Target, a phage baseplate plug family protein from Enterobacterales: MTSSVSRLPLTTENQEFDSSISGVTYKFRLLWRGEFWTLDMMDSSGDAIINGIPLVTGVDLLGQYAHLSLGFSLYVINSTGDDDPTDTTLGVTSNLYIVTE

Starting binder, a nanobody: EVQLAESGGGLVEPGGSLRLSCAASGRGFYVVVMGWGRQAPGKQRELVATIDITGRDNYVDSVKGRFTISRDNAKNTVYLQMNSLKPEDTAVYYCNAKTLYLGSPRSESWGQGTQVTVSS

Here is the predicted structure of the unmutated complex.
Amino acid sequence: MTSSVSRLPLTTENQEFDSSISGVTYKFRLLWRGEFWTLDMMDSSGDAIINGIPLVTGVDLLGQYAHLSLGFSLYVINSTGDDDPTDTTLGVTSNLYIVTE
Amino acid sequence: EVQLAESGGGLVEPGGSLRLSCAASGRGFYVVVMGWGRQAPGKQRELVATIDITGRDNYVDSVKGRFTISRDNAKNTVYLQMNSLKPEDTAVYYCNAKTLYLGSPRSESWGQGTQVTVSS
Repeated sequence: MTSSVSRLPLTTENQEFDSSISGVTYKFRLLWRGEFWTLDMMDSSGDAIINGIPLVTGVDLLGQYAHLSLGFSLYVINSTGDDDPTDTTLGVTSNLYIVTE
Repeated sequence: EVQLAESGGGLVEPGGSLRLSCAASGRGFYVVVMGWGRQAPGKQRELVATIDITGRDNYVDSVKGRFTISRDNAKNTVYLQMNSLKPEDTAVYYCNAKTLYLGSPRSESWGQGTQVTVSS
């Protein structure tokens, strides 16, 4: 069974960018909330799909949204430990990975 | 479940080099991050180098410039090239893998360890 894993190229600043996943373009917005990060996911027109997903390490961030049939999963992996991403570690040691079927 | 098979440890003089290898095997998972930790006698184990599936690496300051981590995704194998070895690098070196199974939390595995001894 072949699948793919890719990394969203994040930085330690609030950011918004487009990404194509399996040929579908999404807009992502990462916001630092003072103690944790949130992820917003929008369609190519900028209409919200899911807002306010907290970035927590080691679980499928989209697990509660299986009903949307998006066709991919999102995971935060901390290469050096189990801590959730901070405003100094996001895109450095804590990275966001897309897993497609 | 992922299985990790390490090799390459040994005894070397200060200034010498060693190359460690570790192969990850098993089915139904993605090996997202591989790395090497080390544990010297009386100390806690510390990760010293990591590399993710996209090739992004990270090192602790004490080994930067001397150690190089690399991986071969086709073989699910990670390598640690250790140059300019010092007596303080003496430790058991453990392979580490962070793996994903779809629909499940991230898993982590450690190998059995390989001894590296740097002494004159």

Both chains are numbered sequentially, with no antibody scheme. The site spans target strands carrying V5, R7, Y75, I77, Y97 and V99, and loops carrying S3, S79, D82 and E101. The nanobody's CDR1 meets target S3, V5 and Y97, CDR2 faces R7, and CDR3 runs along Y75 and I77. All structures and binding changes here are computed, and none is confirmed by measurement. Substitutions are always in the binder, and each mutant is built on the best design so far, the working design.

The first mutant is Y30F, T50M and L102K. Y30 hydrogen-bonds to target S3 and rests on V5 and V99, T50 touches target S79, and L102 lies against target V99 and E101. Interaction with the target is predicted to be essentially unaffected, so the starting design stays. F30 loses the hydrogen bond but covers target S3 to V5, M50 still meets S79, and K102 keeps only E101. Small gains and losses may cancel.

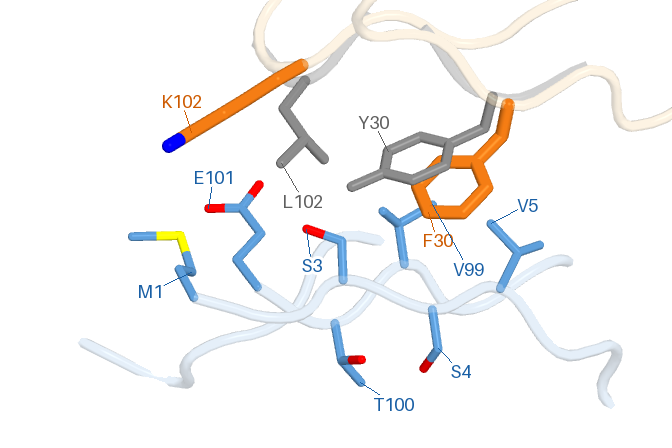
Y30F and L102K near target S3, V5, V99 and E101, with old side chains gray, new ones orange and target residues blue. Only one of the repeated predictions is pictured each time, with dashes for its possible hydrogen bonds; some don't hold up in repeat predictions, and the text doesn't count them.

Y30S, G103Q and S104G replace the same CDR1 ring and two CDR3 residues whose backbones hydrogen-bond to target Y75. Against the working design, the prediction is worse. S30 bonds to the target S3 backbone but loses the ring's packing. G104 keeps its bond, Q103 has no lasting contact, and binder R106 loses its backbone bond to target G58. Lost packing and a disturbed CDR3 could both contribute.

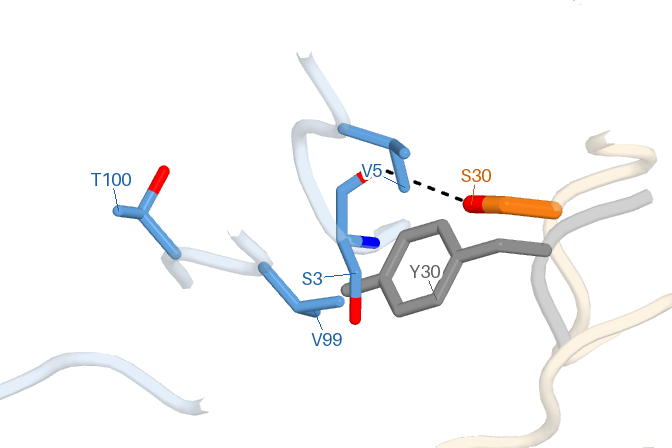
Y30S beside target S3, V5 and V99.

Next come V32N, Y101L and L102Y. V32 sits against target Y97, binder Y101 grazes target Y75, and L102 covers target V99 and E101. Predicted affinity falls sharply, and no reliable binding arrangement emerges. A polar amide may suit the Y97 ring poorly, but the three effects cannot be separated.

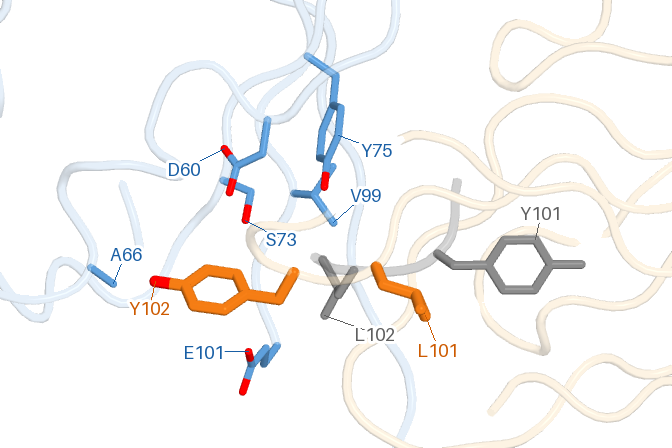
L102Y and Y101L near target S73, Y75, V99 and E101.

D52L, T54V and R56G all lie in CDR2. D52 forms a salt bridge with target R7 and both hydrogen-bonds to and touches Y97. T54 hydrogen-bonds to target R7, while R56 sits near that like charge and bonds to the target G91 backbone. The mutant is a large predicted regression, with no dependable placement on the target. Stripping these polar side chains plausibly leaves target R7 without a partner.

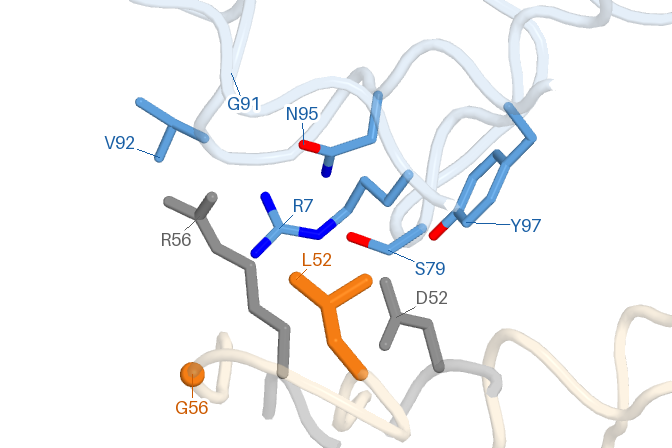
D52L and R56G near target R7, G91 and Y97.

L102F and S104E alter the CDR3 leucine on target V99 and E101 and the serine whose backbone bonds to target Y75. Interaction is predicted to be favoured, and this mutant becomes the working design. F102 keeps both contacts and adds target G71, F72 and S73, while E104 keeps the backbone bond. Binder L100 now reaches target V99 and G103 bonds to S73, although I53 leaves V5. The broad ring probably fills this surface better than leucine, but the pair is not tested separately.

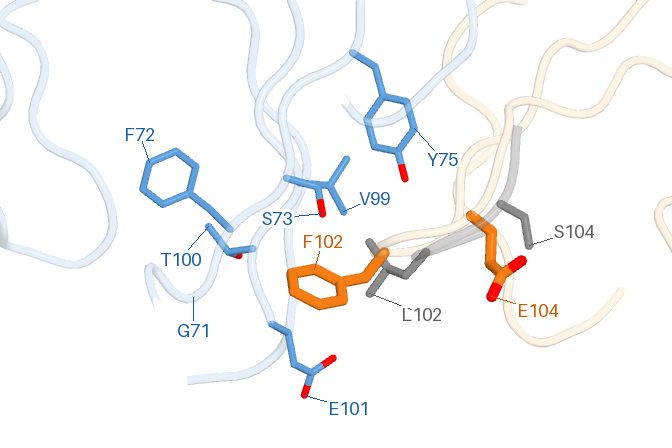
L102F and S104E near target G71, F72, S73, Y75 and V99.

T50S, L100N and F102E change the threonine on target S79, the leucine on target Y75, I77 and V99, and the new phenylalanine. The computed result is much worse than the working design, and the complex cannot be modelled with confidence. The likely cost is swapping two hydrophobic side chains for polar ones, with E102 perhaps also repelled by target E101.

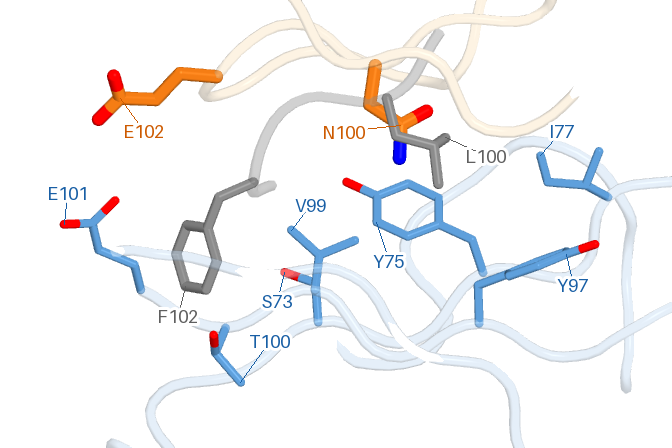
F102E and L100N, overlaid on the working design's pose, near target Y75, I77, V99 and E101.

R56Y and P105I replace the arginine beside target R7 and a proline that only brushes target G58. Predicted affinity stays about level, and neither is kept. Y56 lies against target R7 and bonds to the G91 and V92 backbones, while I105 remains peripheral. Removing the like charge may help, but binder T54 and K98 lose their hydrogen bonds to target R7 and S79, possibly offsetting it.

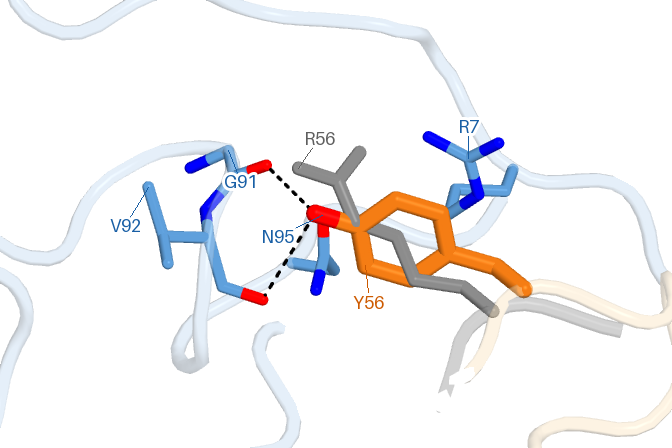
R56Y among target R7, G91, V92 and N95.

T54R and N58P change the threonine bonded to target R7 and an asparagine in faint contact with target T80 and T93. This is a steep predicted step back. P58 settles against those threonines, but R54 brings another positive charge up to target R7. Binder K98 and Y101 lose hydrogen bonds to target S79 and Y75. Repulsion is a reasonable explanation, though proline may also distort the backbone.

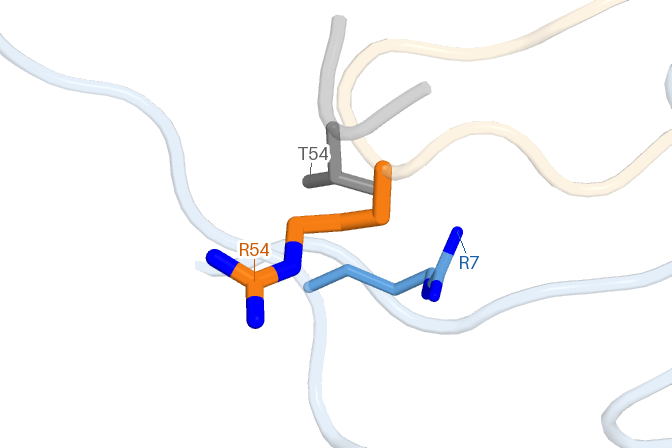
T54R next to target R7.

D52L returns with E104I. D52 engages target R7 and Y97, and E104 holds target Y75 through its backbone. Interaction is predicted to be strongly disfavoured, with no trustworthy complex. Since serine, glycine and glutamate all make the backbone bond at 104, suspicion falls mainly on the lost carboxylate at 52.

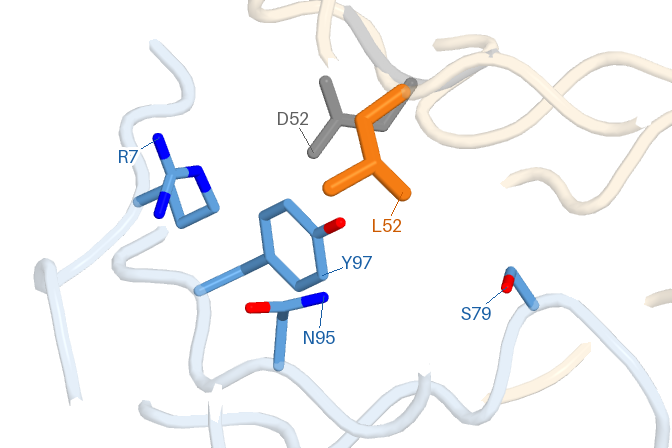
D52L, overlaid on the working design's pose, near target R7 and Y97.

D52Y and R56V replace the salt-bridging aspartate and the arginine bonded to target G91. The prediction comes out far worse, and the binder's position is uncertain. Tyrosine can hydrogen-bond, but it is bulky and uncharged, so it probably cannot stand in for aspartate against target R7.

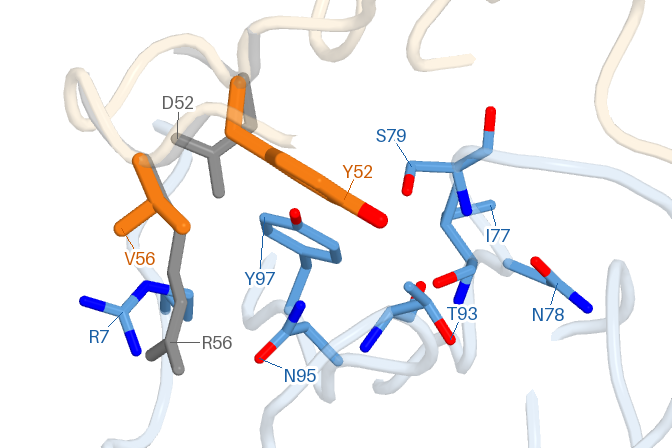
D52Y and R56V, overlaid on the working design's pose, near target R7, N95 and Y97.

R106E is a single substitution. R106 forms a salt bridge with target D82, rests on G58 and I77, and pairs its backbone with that of G58. Predicted affinity drops steeply, leaving no reliable arrangement. The loss belongs to this position, most likely because reversing the charge turns attraction to target D82 into repulsion.

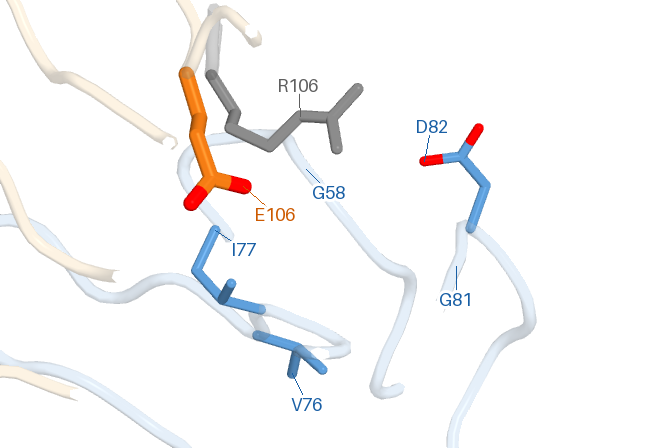
R106E, overlaid on the working design's pose, near target G58, I77 and D82.

T50N and K98T change the threonine touching target S79 and the lysine that lies on target I77 and bonds to the S79 backbone. The mutant is a major predicted setback. N50 makes its own bond to that backbone, and T98 keeps target I77 but loses S79, as does binder V33. The new bond apparently does not replace the long lysine and the packing around this loop.

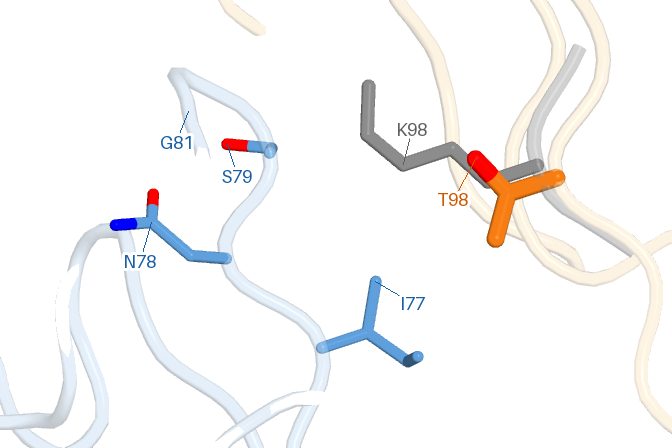
K98T beside target I77, N78 and S79.

In Y30H and L100Y, the old tyrosine covers target S3 to V5 and V99, and the old leucine sits among target Y75, I77 and V99. Interaction is predicted to be heavily disfavoured, and no confident model results. Tyrosine may be too large for the leucine's space, though this mutant alone cannot assign the loss.

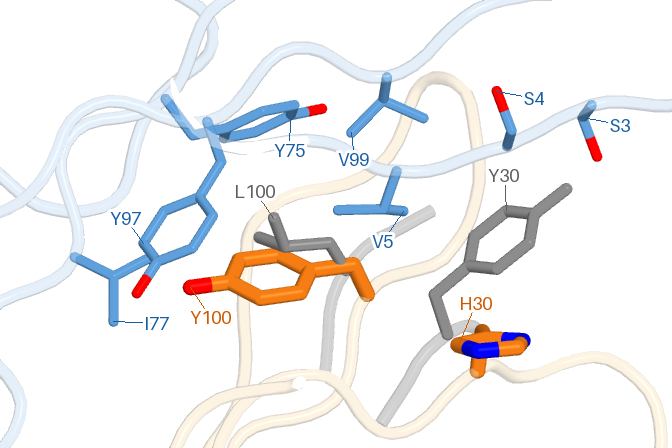
Y30H and L100Y, overlaid on the working design's pose, near target S3, V5, Y75, I77 and V99.

D52E, F102Y and E104P alter the partner of target R7, the ring beside target F72 and V99, and a backbone link to target Y75. The computed outcome is much worse, without a dependable complex. Each could contribute: glutamate keeps the charge but reaches farther, tyrosine adds a hydroxyl to a packed site, and proline has no backbone NH to donate.

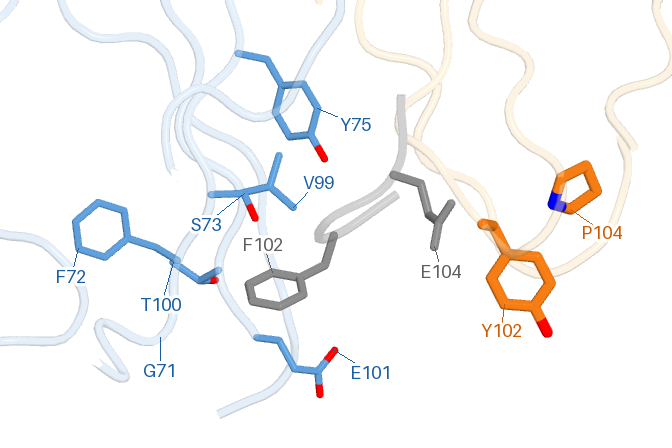
F102Y and E104P, overlaid on the working design's pose, near target F72, S73, Y75 and V99.

D52S and R56Y again change the two charged residues facing target R7. Predicted affinity falls a long way, and the binding mode is unresolved. R56Y was tolerated alongside P105I, so D52S is the likelier cause. A small neutral hydroxyl seems no replacement for the salt bridge.

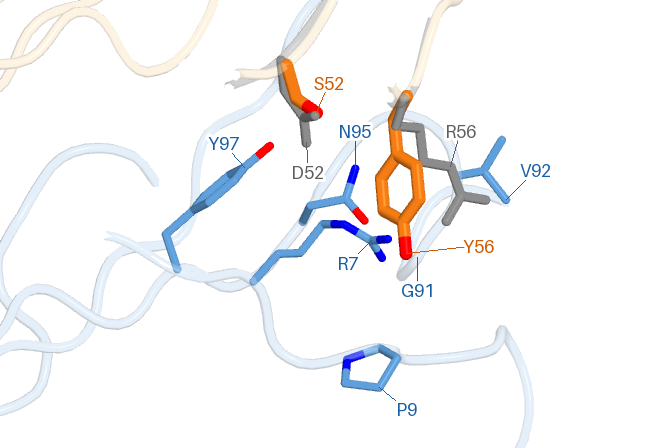
R56Y and D52S, overlaid on the working design's pose, near target R7, G91 and Y97.

T54G alone removes the side chain that hydrogen-bonds to target R7. It is a predicted improvement and joins the working design. G54 hardly meets the target, but binder R56 now lies against target R7 and hydrogen-bonds to N95. The threonine's bond is evidently dispensable, and glycine may give CDR2 the room or flexibility to settle better.

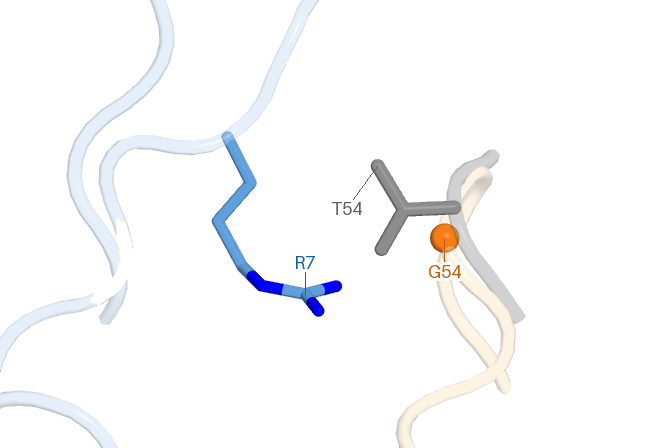
T54G next to target R7.

Y30H, I53V and R56L follow. Y30 now rests on target S3, V5 and V99, and I53 only skims target V5 and Y97. R56 lies against target R7 and bonds to G91 and N95. Interaction is predicted to be favoured, and all three are carried forward. H30 hydrogen-bonds to target S3 and covers S3 to V5, V53 meets V5, and binder N58 gains a bond to the target V92 backbone. L56 gives up its hydrogen bonds but keeps contact with target R7 without the like charge, a plausible benefit, though no substitution is isolated. Histidine's acceptance here also points to L100Y as the earlier problem.

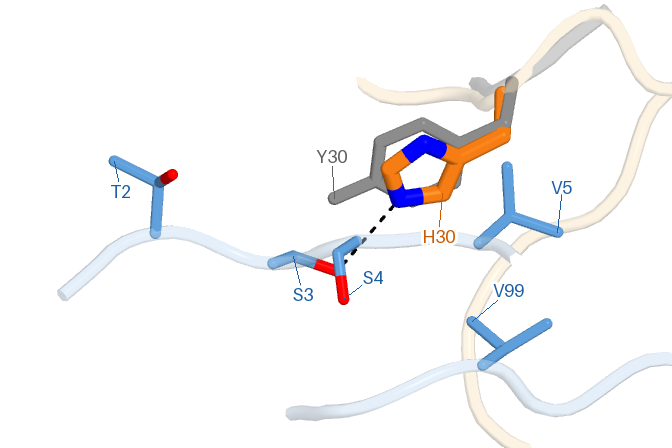
Y30H beside target S3, S4 and V5.

V32A trims the valine that sits against target Y97. The prediction is far worse than the working design, and the binder has no reliable placement. Only two methyl groups are removed, which suggests that this small hydrophobic contact is central to seating the binder.

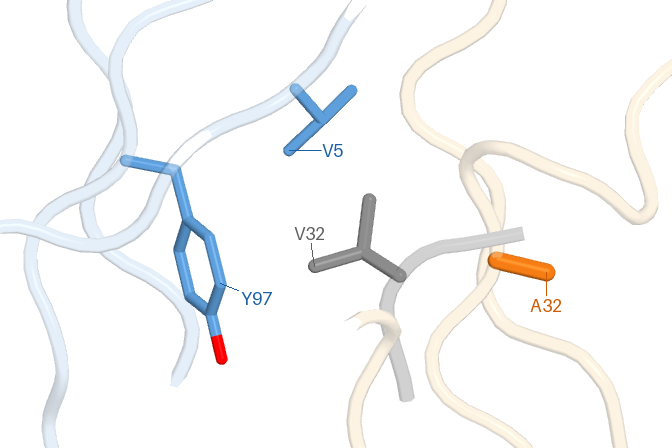
V32A near target V5 and Y97.

The best design carries Y30H, I53V, T54G, R56L, L102F and S104E. It has a confidently modelled interface and is predicted to bind far better than the start.

Final sequence: EVQLAESGGGLVEPGGSLRLSCAASGRGFHVVVMGWGRQAPGKQRELVATIDVGGLDNYVDSVKGRFTISRDNAKNTVYLQMNSLKPEDTAVYYCNAKTLYFGEPRSESWGQGTQVTVSS

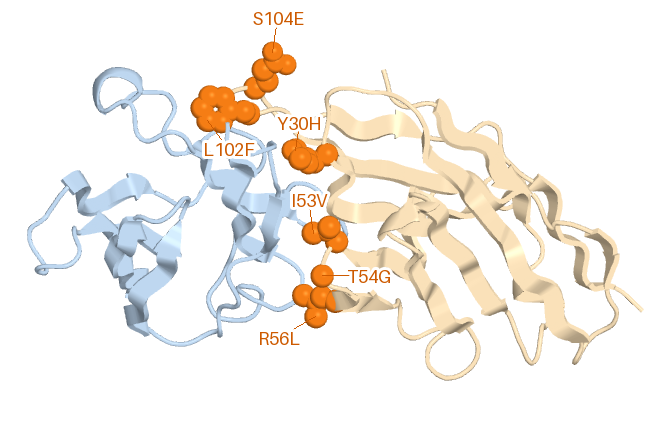
The final complex, with the target pale blue, the binder pale orange and side chains that differ from the start as orange spheres.

The predictions favour a binder with two charge pairs: D52 against target R7 and Y97, and R106 against target D82. Reversing the charge at 106 is enough for a large predicted loss, and every mutant replacing D52 fares badly, even with glutamate, although each carries other substitutions. Near target R7, the preference is for glycine at 54 and an uncharged residue such as leucine at 56, with added positive charge best avoided.

The hydrophobic surface appears to need well-sized side chains: valine at 32 on target Y97, leucine at 100 among Y75, I77 and V99, and phenylalanine at 102 across G71 to S73 and V99. Mutants that shrink V32, enlarge L100 or make these positions polar mostly do poorly, the exception being the one with K102, which is about level with the start. The models also favour a ring at 30 over target S3 to V5, T50 and K98 at the target S79 loop, and a CDR3 backbone free to bond to target S73 and Y75, which argues for keeping glycine at 103 and avoiding proline at 104.